Client: The target is FlgA from Lichenihabitantaceae, a protein that helps build the P-ring of the flagellar basal body. The sequence may cover just one domain.

Target: MLIASGPSCEFARAGQTIPVASVTIYPGDIIRDGMLTERELPDNFAGMSVTVLDRTALIGKTVRRTLLPGLPISINAVGEPKIITVGSQVRVTYVEGGLTISTYASALQAGAVGDTIAVRNPESGLTISGIIAKDGSILIGNS

Starting minibinder: QRLSESERTRDMLFRMLKAAKKGEATPEVLERIMDEYGVPSEKRRDARNFIFFNEKSNVEVKLQ

Structure prediction before any mutation:
């Protein structure tokens, strides 16, 4: 019958339980277990294919854009945690053929693996940019 | 072949760093060295930037 339905916000139908933020999480923050709770989504949720479905895939990740409480978390809203902080000493690496040549510098920007950041050599006073590698070094000359 | 590509690259970089430590690493000098070692044009800018960045610094060299 087509009687107007009451105000129902029920999401407890046959569906999938997913992690959502329990508080607002801002860009740059690292997701911790206590910031997440679970919510059941209805079968007809169109964005399911781009939504993070596994709580463990979120813990330890850096937020790329604000996560509001109770909303599905997009795969694209999280990224690798920042492993370089401003002022930290980093190894700067130049690779050419079979050689690796490295020195030390100070990071001018924070970042995660894959980010391009500026670093300064305190001895020369000069600045160069490179890509953060998985081991925390900065790669020059291949980008 | 006389030197491997790795050994040639290492030798070139030591020459460029030596010039830079003496304050003699003008763009002309660095281009001349890179010409001697046959560095492709697309790699020269990054090599120059790395040399100037490491001016007055000790560098660590590692062979693969």
């Amino acid at each position: 019958m087509l009687i107007a339905s009451g105000p129902s916000c029920e999401f407890a139908r046959a569906g999938q339980t997913i992690p959502v933020a329990s508080v607002t999480i801002y860009p740059g923050d690292i997701i911790r277990d206590g910031m997440l709770t679970e919510r059941e989504l209805p079968d007809n949720f169109a964005g399911m294919s781009v939504t993070v479905l596994d709580r463990t895939a979120l813990i330890g990740k850096t937020v790329r854009r604000t996560l509001l409480p109770g909303l599905p978390i997009s795969i694209n809203a999280v990224g690798e945690p920042k492993i370089i902080t401003v002022g930290s000493q980093v190894r700067v690496t130049y690779v050419e053929g079979g050689l690796t040549i490295s020195t030390y510098a100070s990071a001018l920007q924070a970042g995660a693996v894959g980010d391009t950041i500026a670093v300064r050599n305190p001895e020369s006073g000069l600045t160069i940019s490179g890509i953060i590698a998985k081991d925390g070094s900065i790669l020059i000359g291949n980008s | 072949q006389r030197l491997s590509e790795s050994e040639r690259t290492r030798d070139m970089l030591f020459r460029m760093l030596k010039a830079a430590k003496k304050g003699e690493a003008t763009p002309e000098v660095l281009e001349r060295i890179m010409d001697e070692y046959g560095v492709p044009s697309e790699k020269r800018r990054d090599a120059r930037n790395f040399i100037f960045f490491n001016e007055k610094s000790n560098v660590e060299v590692k062979l693969q």

What is the site like?

Consultant: It consists of strands and loops, mainly from Val92 to Ala105, Val119 to Ile128 and Ile140 to Asn142. Residues we mention up to 64 are the binder's, and higher numbers are the target's. All structures and outcomes here are computed predictions, not measurements.

Client: What does Leu13→Glu + Phe53→Tyr + Glu60→Tyr do?

Consultant: These sit in helix 1, helix 3 and the binder's strand. The starting design, our first parent, has no reliable placement on the target, so its contacts are unknown. The modelled interface deteriorates. The mutant cannot be placed either, leaving no contacts to explain why.

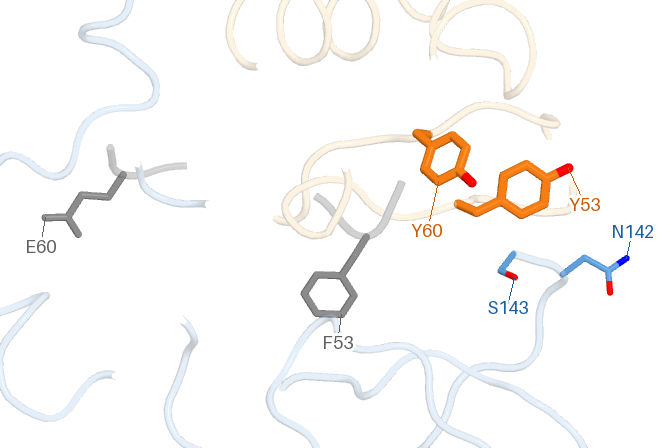
Phe53→Tyr and Glu60→Tyr near target Asn142 and Ser143, with the old binder overlaid on the new pose, old side chains gray, new ones orange and target residues blue. These views use one predicted model apiece and draw its polar contacts as dashes; the text goes by what most predictions agree on, which may be fewer bonds.

Client: And Lys56→Arg + Ser57→Asn, in the loop after helix 3?

Consultant: The modelled interface deteriorates here too. Both positions stay polar, and without a dependable pose the cause is unclear.

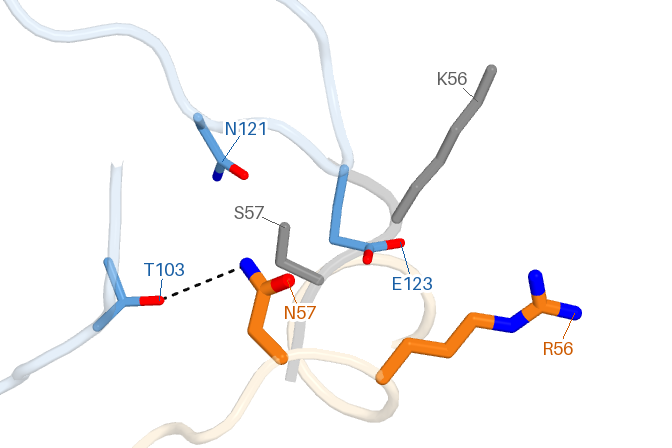
Ser57→Asn and Lys56→Arg beside target Thr103, Asn121 and Glu123.

Client: What about Phe53→Leu + Asn54→Tyr, in helix 3?

Consultant: This removes one aromatic ring and adds another next door. The predicted interface worsens, again with no trustworthy pose to interpret.

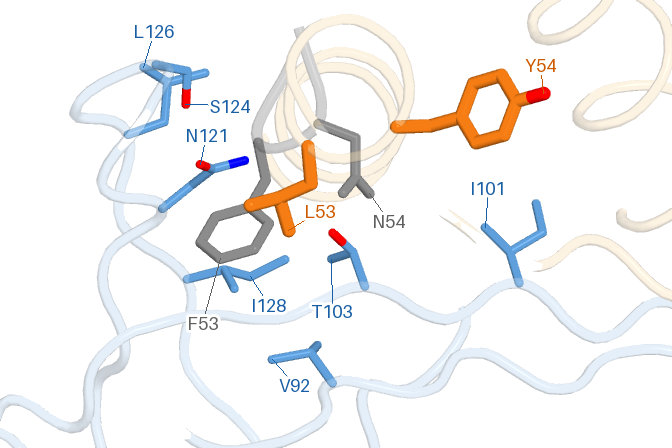
Phe53→Leu and Asn54→Tyr near target Thr103, Asn121 and Ile128.

Client: How does Lys21→Glu + Glu55→Lys + Lys62→Glu + Leu63→Val fare?

Consultant: It reverses charges in helix 1, the loop and the strand, and shortens a strand side chain. The modelled interface is essentially unchanged in quality, so the parent stays. In this mutant, Glu62 forms a backbone hydrogen bond with target Thr100, Val63 rests against Leu99 and Lys55 grazes Ser124. Glu21 has no consistent partner.

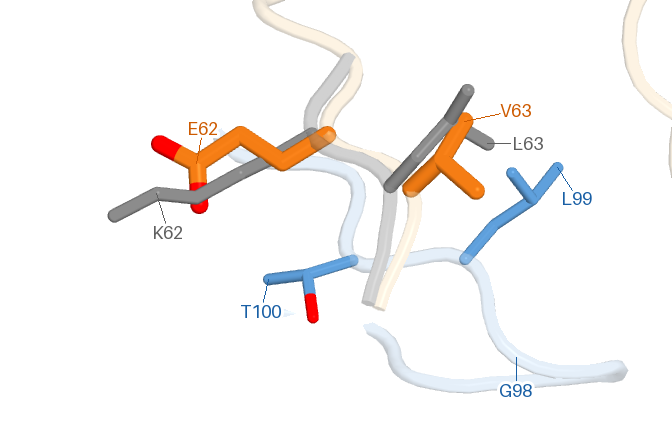
Lys62→Glu and Leu63→Val alongside target Gly98, Leu99 and Thr100.

Client: What happens with Asp46→Ile + Leu63→Val, in helix 3 and the strand?

Consultant: The modelled interface improves greatly, and this mutant becomes the parent. Ile46 lies against target Tyr94 and Gly141, while Val63 brushes Gly98 and Leu99. A nonpolar side chain probably suits the tyrosine ring better than a carboxylate, which is costly to remove from water. Val63 also appears in the previous, neutral mutant, which points toward Ile46, though neither mutation is tested alone.

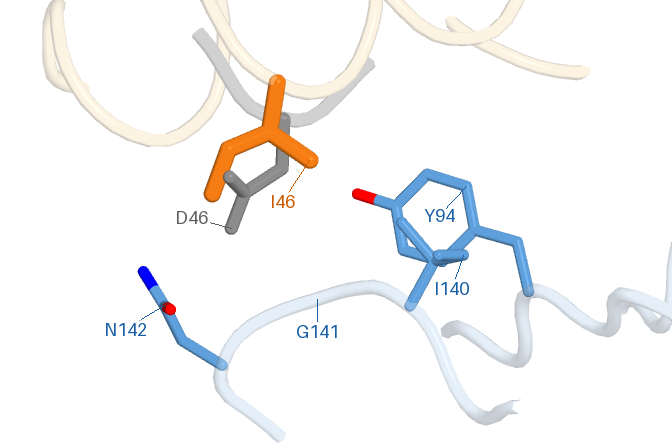
Asp46→Ile near target Tyr94, Ile140 and Gly141.

Client: On that parent, what about Phe14→Gly + Leu17→Ile?

Consultant: In helix 1, Phe14 contacts target Leu99 and Leu17 contacts Ile101. The modelled interface deteriorates. Ile17 still reaches Ile101, but Gly14 has no stable contact; elsewhere, Val59 loses Ile101 and Val61 gains Leu99. Glycine may both remove hydrophobic cover and loosen the helix, although Ile17 could contribute.

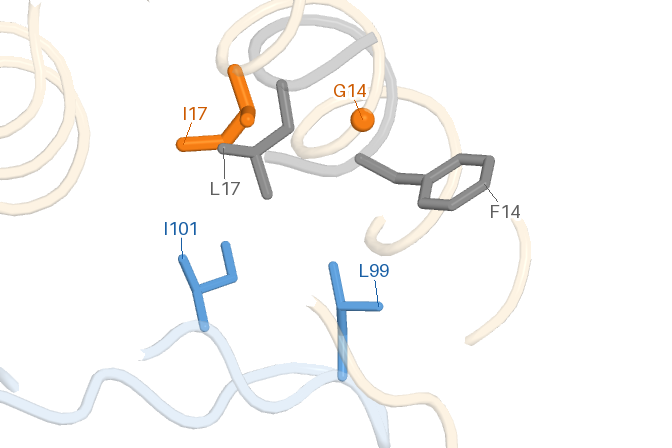
Leu17→Ile and Phe14→Gly beside target Leu99 and Ile101.

Client: And Phe50→Met + Phe53→Ile?

Consultant: Both rings project from helix 3. Phe50 meets target Tyr94, Ile101, Ile128 and Ile140. Phe53 nestles among Thr103, Ala105, Val119 to Asn121 and Leu126 to Ile128, and its backbone hydrogen-bonds to Asn121 and Ser124. With these mutations the modelled interface deteriorates sharply, and the pose becomes uncertain. Flexible methionine and branched isoleucine probably cannot fill the space as flat rings do.

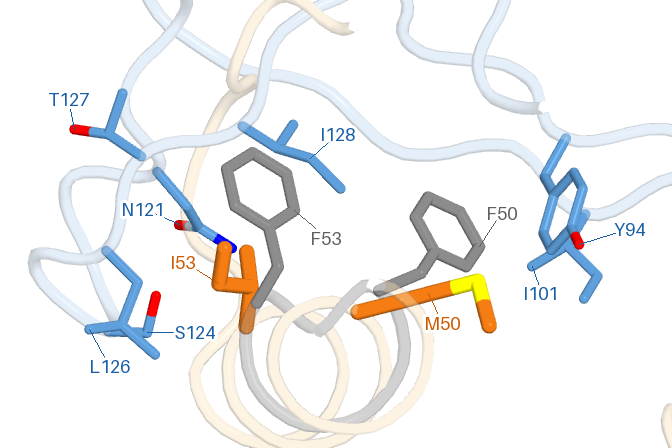
Phe53→Ile and Phe50→Met, overlaid on the parent's pose, near target Tyr94, Ile101 and Ile128.

Client: What does Asn49→Ile + Val59→Thr + Lys62→Val give?

Consultant: Asn49 in helix 3 grazes target Ile128, Val59 in the loop leans on Ile101, and Lys62 pairs its backbone with Thr100. The result is a large deterioration, with no reliable modelled placement. Threonine puts a hydroxyl at a nonpolar contact, which might hurt, but the three effects cannot be separated.

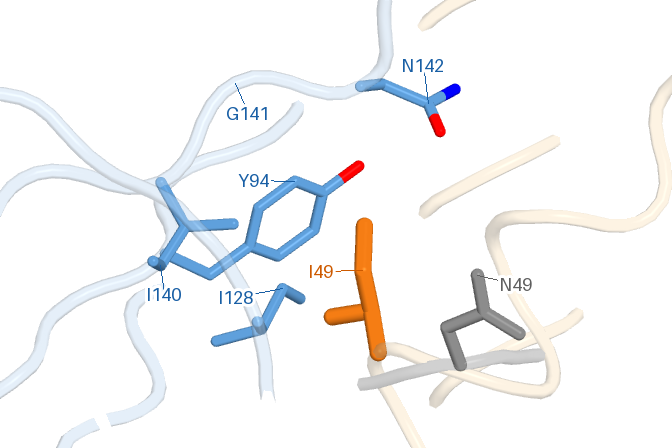
Asn49→Ile near target Tyr94, Ile128 and Ile140.

Client: How about Leu13→Ile + Leu17→Trp + Phe53→Leu?

Consultant: Leu13 touches target Tyr94, Glu96 and Leu99, Leu17 touches Ile101, and Phe53 occupies its pocket beside Ile128. The modelled interface deteriorates severely and loses its defined pose. Tryptophan may crowd position 17, while leucine may underfill the pocket.

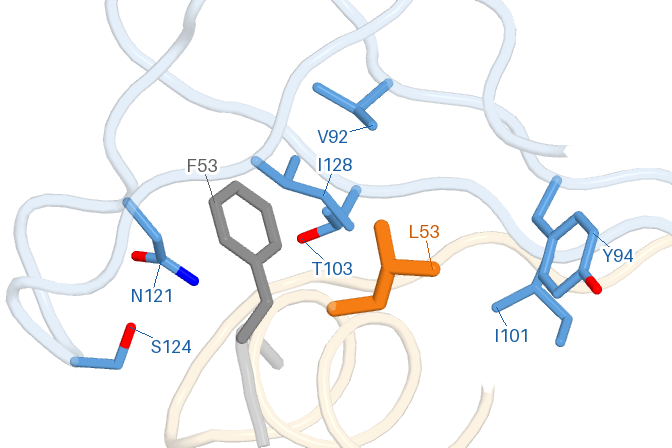
Phe53→Leu, overlaid on the parent's pose, near target Thr103, Asn121 and Ile128.

Client: And Leu17→Phe + Phe50→Asn?

Consultant: The old residues share target Ile101, with Phe50 also reaching Tyr94, Ile128 and Ile140. The prediction is much poorer, and the binder has no clear position. A small amide plausibly leaves that hydrophobic patch uncovered, and a ring at 17 does not compensate.

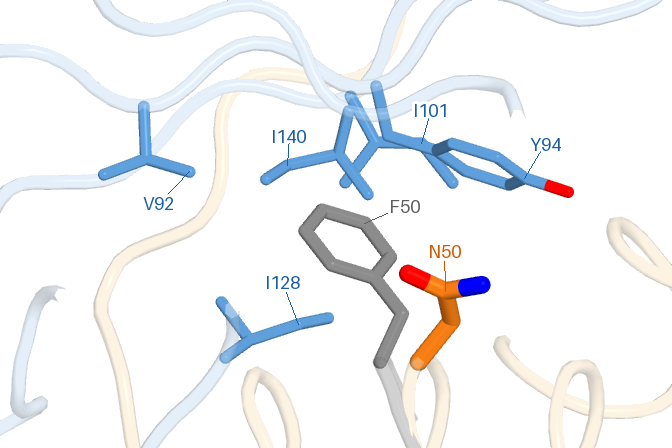
Phe50→Asn among target Tyr94, Ile101, Ile128 and Ile140.

Client: What of Leu17→Phe + Lys56→Ile + Val59→Ala + Gln64→Asn?

Consultant: Leu17 and Val59 both contact target Ile101, Lys56 lies against Glu123, and terminal Gln64 pairs its backbone with Gly98. The modelled interface deteriorates heavily, leaving no credible pose. Disturbed packing around Ile101 is one possible cause, and losing a positive charge beside Glu123 is another.

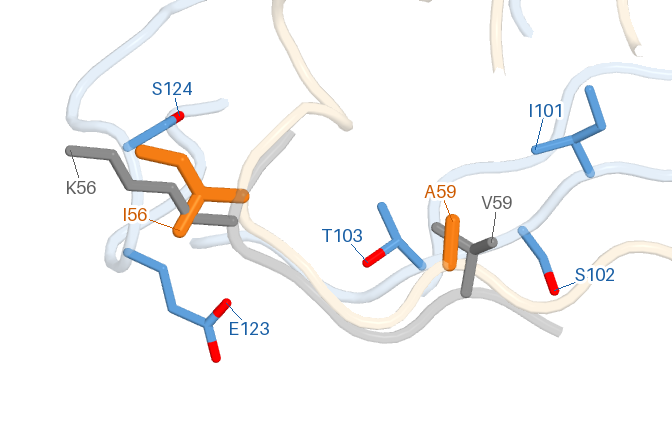
Val59→Ala and Lys56→Ile near target Ile101 and Glu123.

Client: What about Phe50→Trp + Phe53→Glu + Lys62→Arg + Val63→Ile?

Consultant: The phenylalanines cover the patch around target Ile128, Lys62 pairs with Thr100, and Val63 skims Gly98 and Leu99. Again the modelled interface deteriorates greatly and the placement is unreliable. Burying a charge at 53 is probably costly, and tryptophan may be too large at 50.

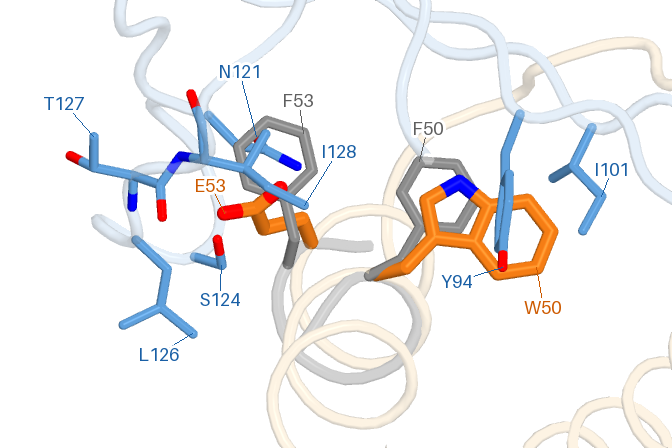
Phe53→Glu and Phe50→Trp, overlaid on the parent's pose, near target Tyr94, Leu126 and Ile128.

Client: And Phe14→Leu + Glu55→Leu + Lys62→Glu?

Consultant: Phe14 rests on target Leu99, Glu55 has no regular partner, and Lys62 pairs with Thr100. The modelled interface improves, making this the parent. Leu14 keeps Leu99, Glu62 keeps the backbone bond, and Leu55 makes no lasting contact, so the contacts do not explain the gain. Leucine does seem sufficient at 14, where glycine loses the contact.

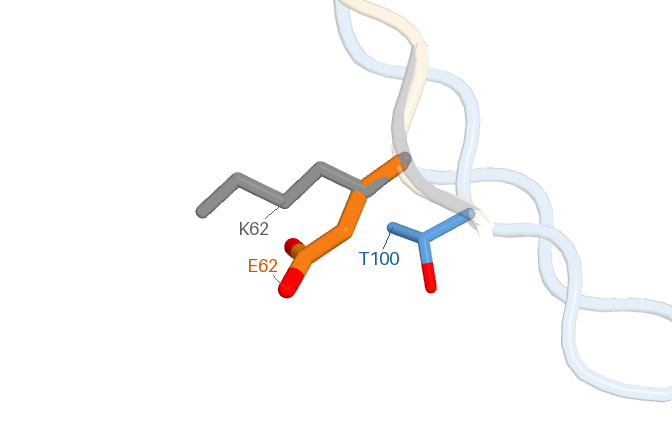
Lys62→Glu beside target Thr100.

Client: What happens with Val39→Phe + Ile46→Val + Asn49→Glu + Phe52→Leu?

Consultant: Val39, in a loop, has no consistent target contact. In helix 3, Ile46 meets Tyr94 and Gly141, Asn49 grazes Ile128, and Phe52 brushes Ser124 and Leu126. The modelled interface improves, and all four mutations carry forward. Phe39 now reaches target Glu96, while the other three keep their partners. Elsewhere, Thr9 gains Gly97, Lys43 gains Glu96 and Phe53 gains Val92, while Ser6 loses its hydrogen bond to Glu96 and Arg10 lets go of Gly97. Better seating around Glu96 may explain the gain, but no single mutation can take the credit.

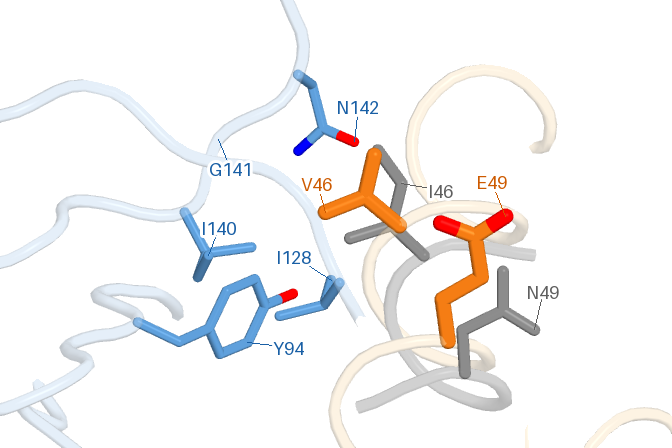
Ile46→Val and Asn49→Glu near target Tyr94, Ile128 and Gly141.

Client: How does Val59→Glu + Val63→Glu compare?

Consultant: The valines sit against target Ile101 and Leu99, respectively. The modelled interface deteriorates. Both glutamates retain those contacts, but Ser57 loses its packing against Glu123. Carboxylates are probably poor neighbours for these hydrophobic target residues.

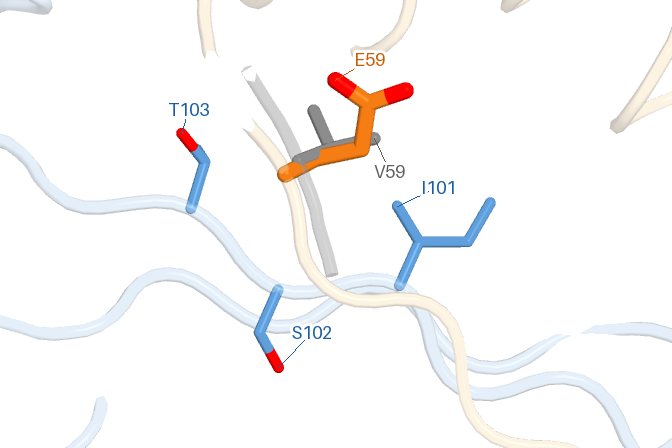
Val59→Glu beside target Ile101, Ser102 and Thr103.

Client: And Val46→Ile + Val59→Pro?

Consultant: Val46 touches target Tyr94 and Gly141, and Val59 touches Ile101. The modelled interface holds about level, so the parent stays. Ile46 keeps Tyr94 and Pro59 keeps Ile101, although the Gly141 contact, Ser57's packing against Glu123 and Asn58's backbone bond to Thr103 disappear. Both positions seem to tolerate some variation among compact nonpolar residues.

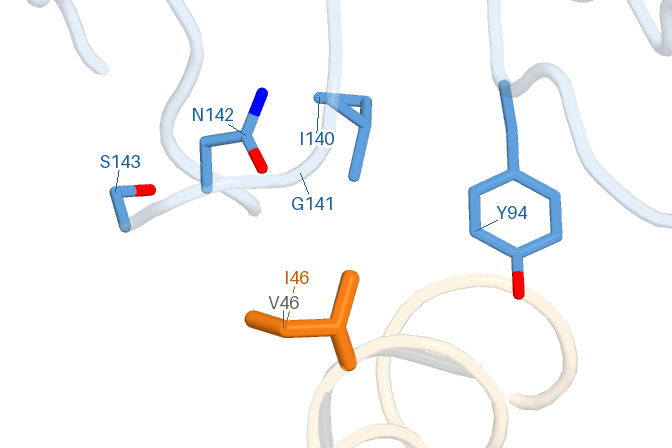
Val46→Ile near target Tyr94, Ile140 and Gly141.

Client: What does Ala47→His + Asn54→Gln + Lys56→Gln + Glu60→Ser do?

Consultant: Ala47 in helix 3 lightly touches target Tyr94, Asn54 hydrogen-bonds to Thr103, Lys56 grazes Glu123, and Glu60 pairs its backbone with Ser102. The modelled interface deteriorates sharply. His47 gains a hydrogen bond and packing with Tyr94, but Val46 loses that ring. Gln54 only skims Thr103 and Asn121, without the hydrogen bond. Gln56 and Ser60 keep the old contacts, Leu13 gains Ile101, and Ser57 loses its packing against Glu123. Histidine may displace Val46, and glutamine may be too long at 54. An added hydrogen bond need not mean a better interface.

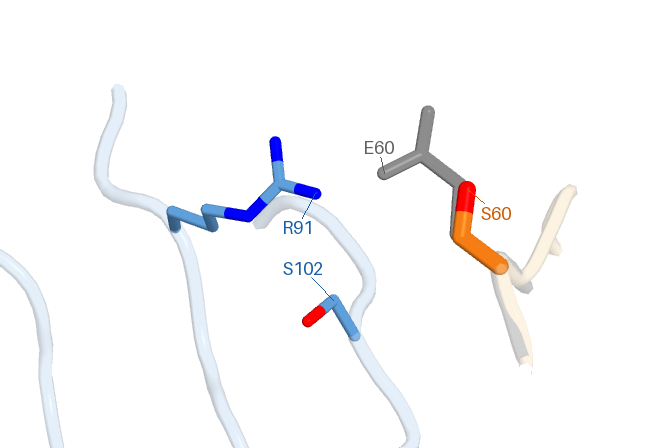
Glu60→Ser near target Arg91 and Ser102.

Client: What about Val46→Leu + Phe53→Tyr + Leu55→Ser + Ser57→Thr?

Consultant: Val46 meets target Tyr94 and Gly141, Phe53 fills its pocket, Leu55 brushes Ser124, and Ser57 hydrogen-bonds to Asn121 and Glu123. The modelled interface deteriorates. Tyr53 adds a hydrogen bond to the Asn121 backbone but loses Val92, Thr103, Ala105 and Val119. Leu46 adds Ile140, Glu49 settles against Ile128, positions 55 and 57 keep their partners, and Asn58 loses its bond to Thr103. The hydroxyl may stop the ring from seating fully, though the other mutations could share the blame.

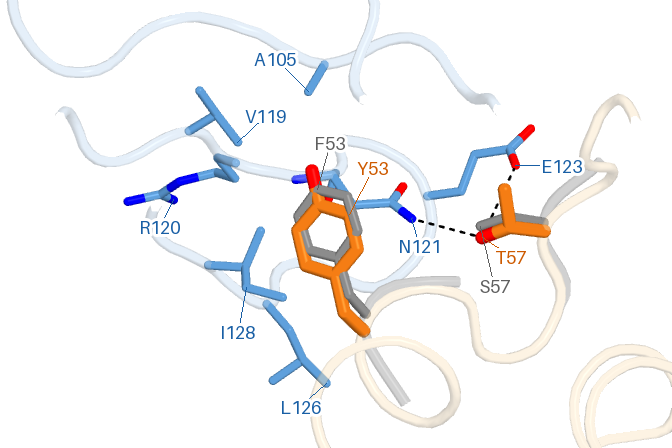
Phe53→Tyr and Ser57→Thr near target Ala105, Val119, Asn121 and Glu123.

Client: Which design is best overall?

Consultant: The current parent, whose predicted interface is confident and far better than the start's. It carries Phe14→Leu + Val39→Phe + Asp46→Val + Asn49→Glu + Phe52→Leu + Glu55→Leu + Lys62→Glu + Leu63→Val.

Its sequence: QRLSESERTRDMLLRMLKAAKKGEATPEVLERIMDEYGFPSEKRRVAREFILFNLKSNVEVEVQ

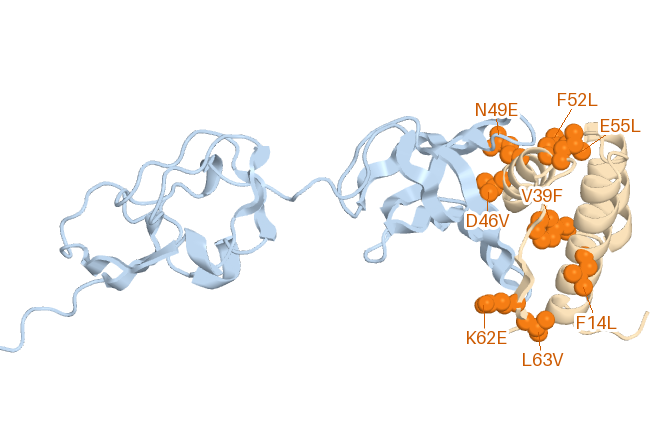
The final complex, with the target pale blue, the binder pale orange and side chains that differ from the start as orange spheres.

Client: So what does this target want from a binder?

Consultant: The predictions favor a hydrophobic face on helix 3: phenylalanine at 50 and 53 around target Ile128, and valine or isoleucine at 46 against Tyr94. Leucines at 13, 14 and 17, with compact nonpolar residues at 59, 61 and 63, cover target Leu99 and Ile101.

Binder positions 60, 62 and 64 pair with target Ser102, Thr100 and Gly98 through the backbone, so side chains there can differ, as lysine and glutamate do at 62. Short polar Asn54 and Ser57 supply hydrogen bonds to Thr103, Asn121 and Glu123. Target Glu96 receives packing from Phe39 and a salt bridge from Lys43.

Because the mutations come in groups, the warnings are inferences. The predictions disfavor replacing Phe50 or Phe53, even with other aromatics, as well as acidic residues at 46, 59 or 63, glycine at 14, bulky rings at 17 or 47, and longer side chains at 54.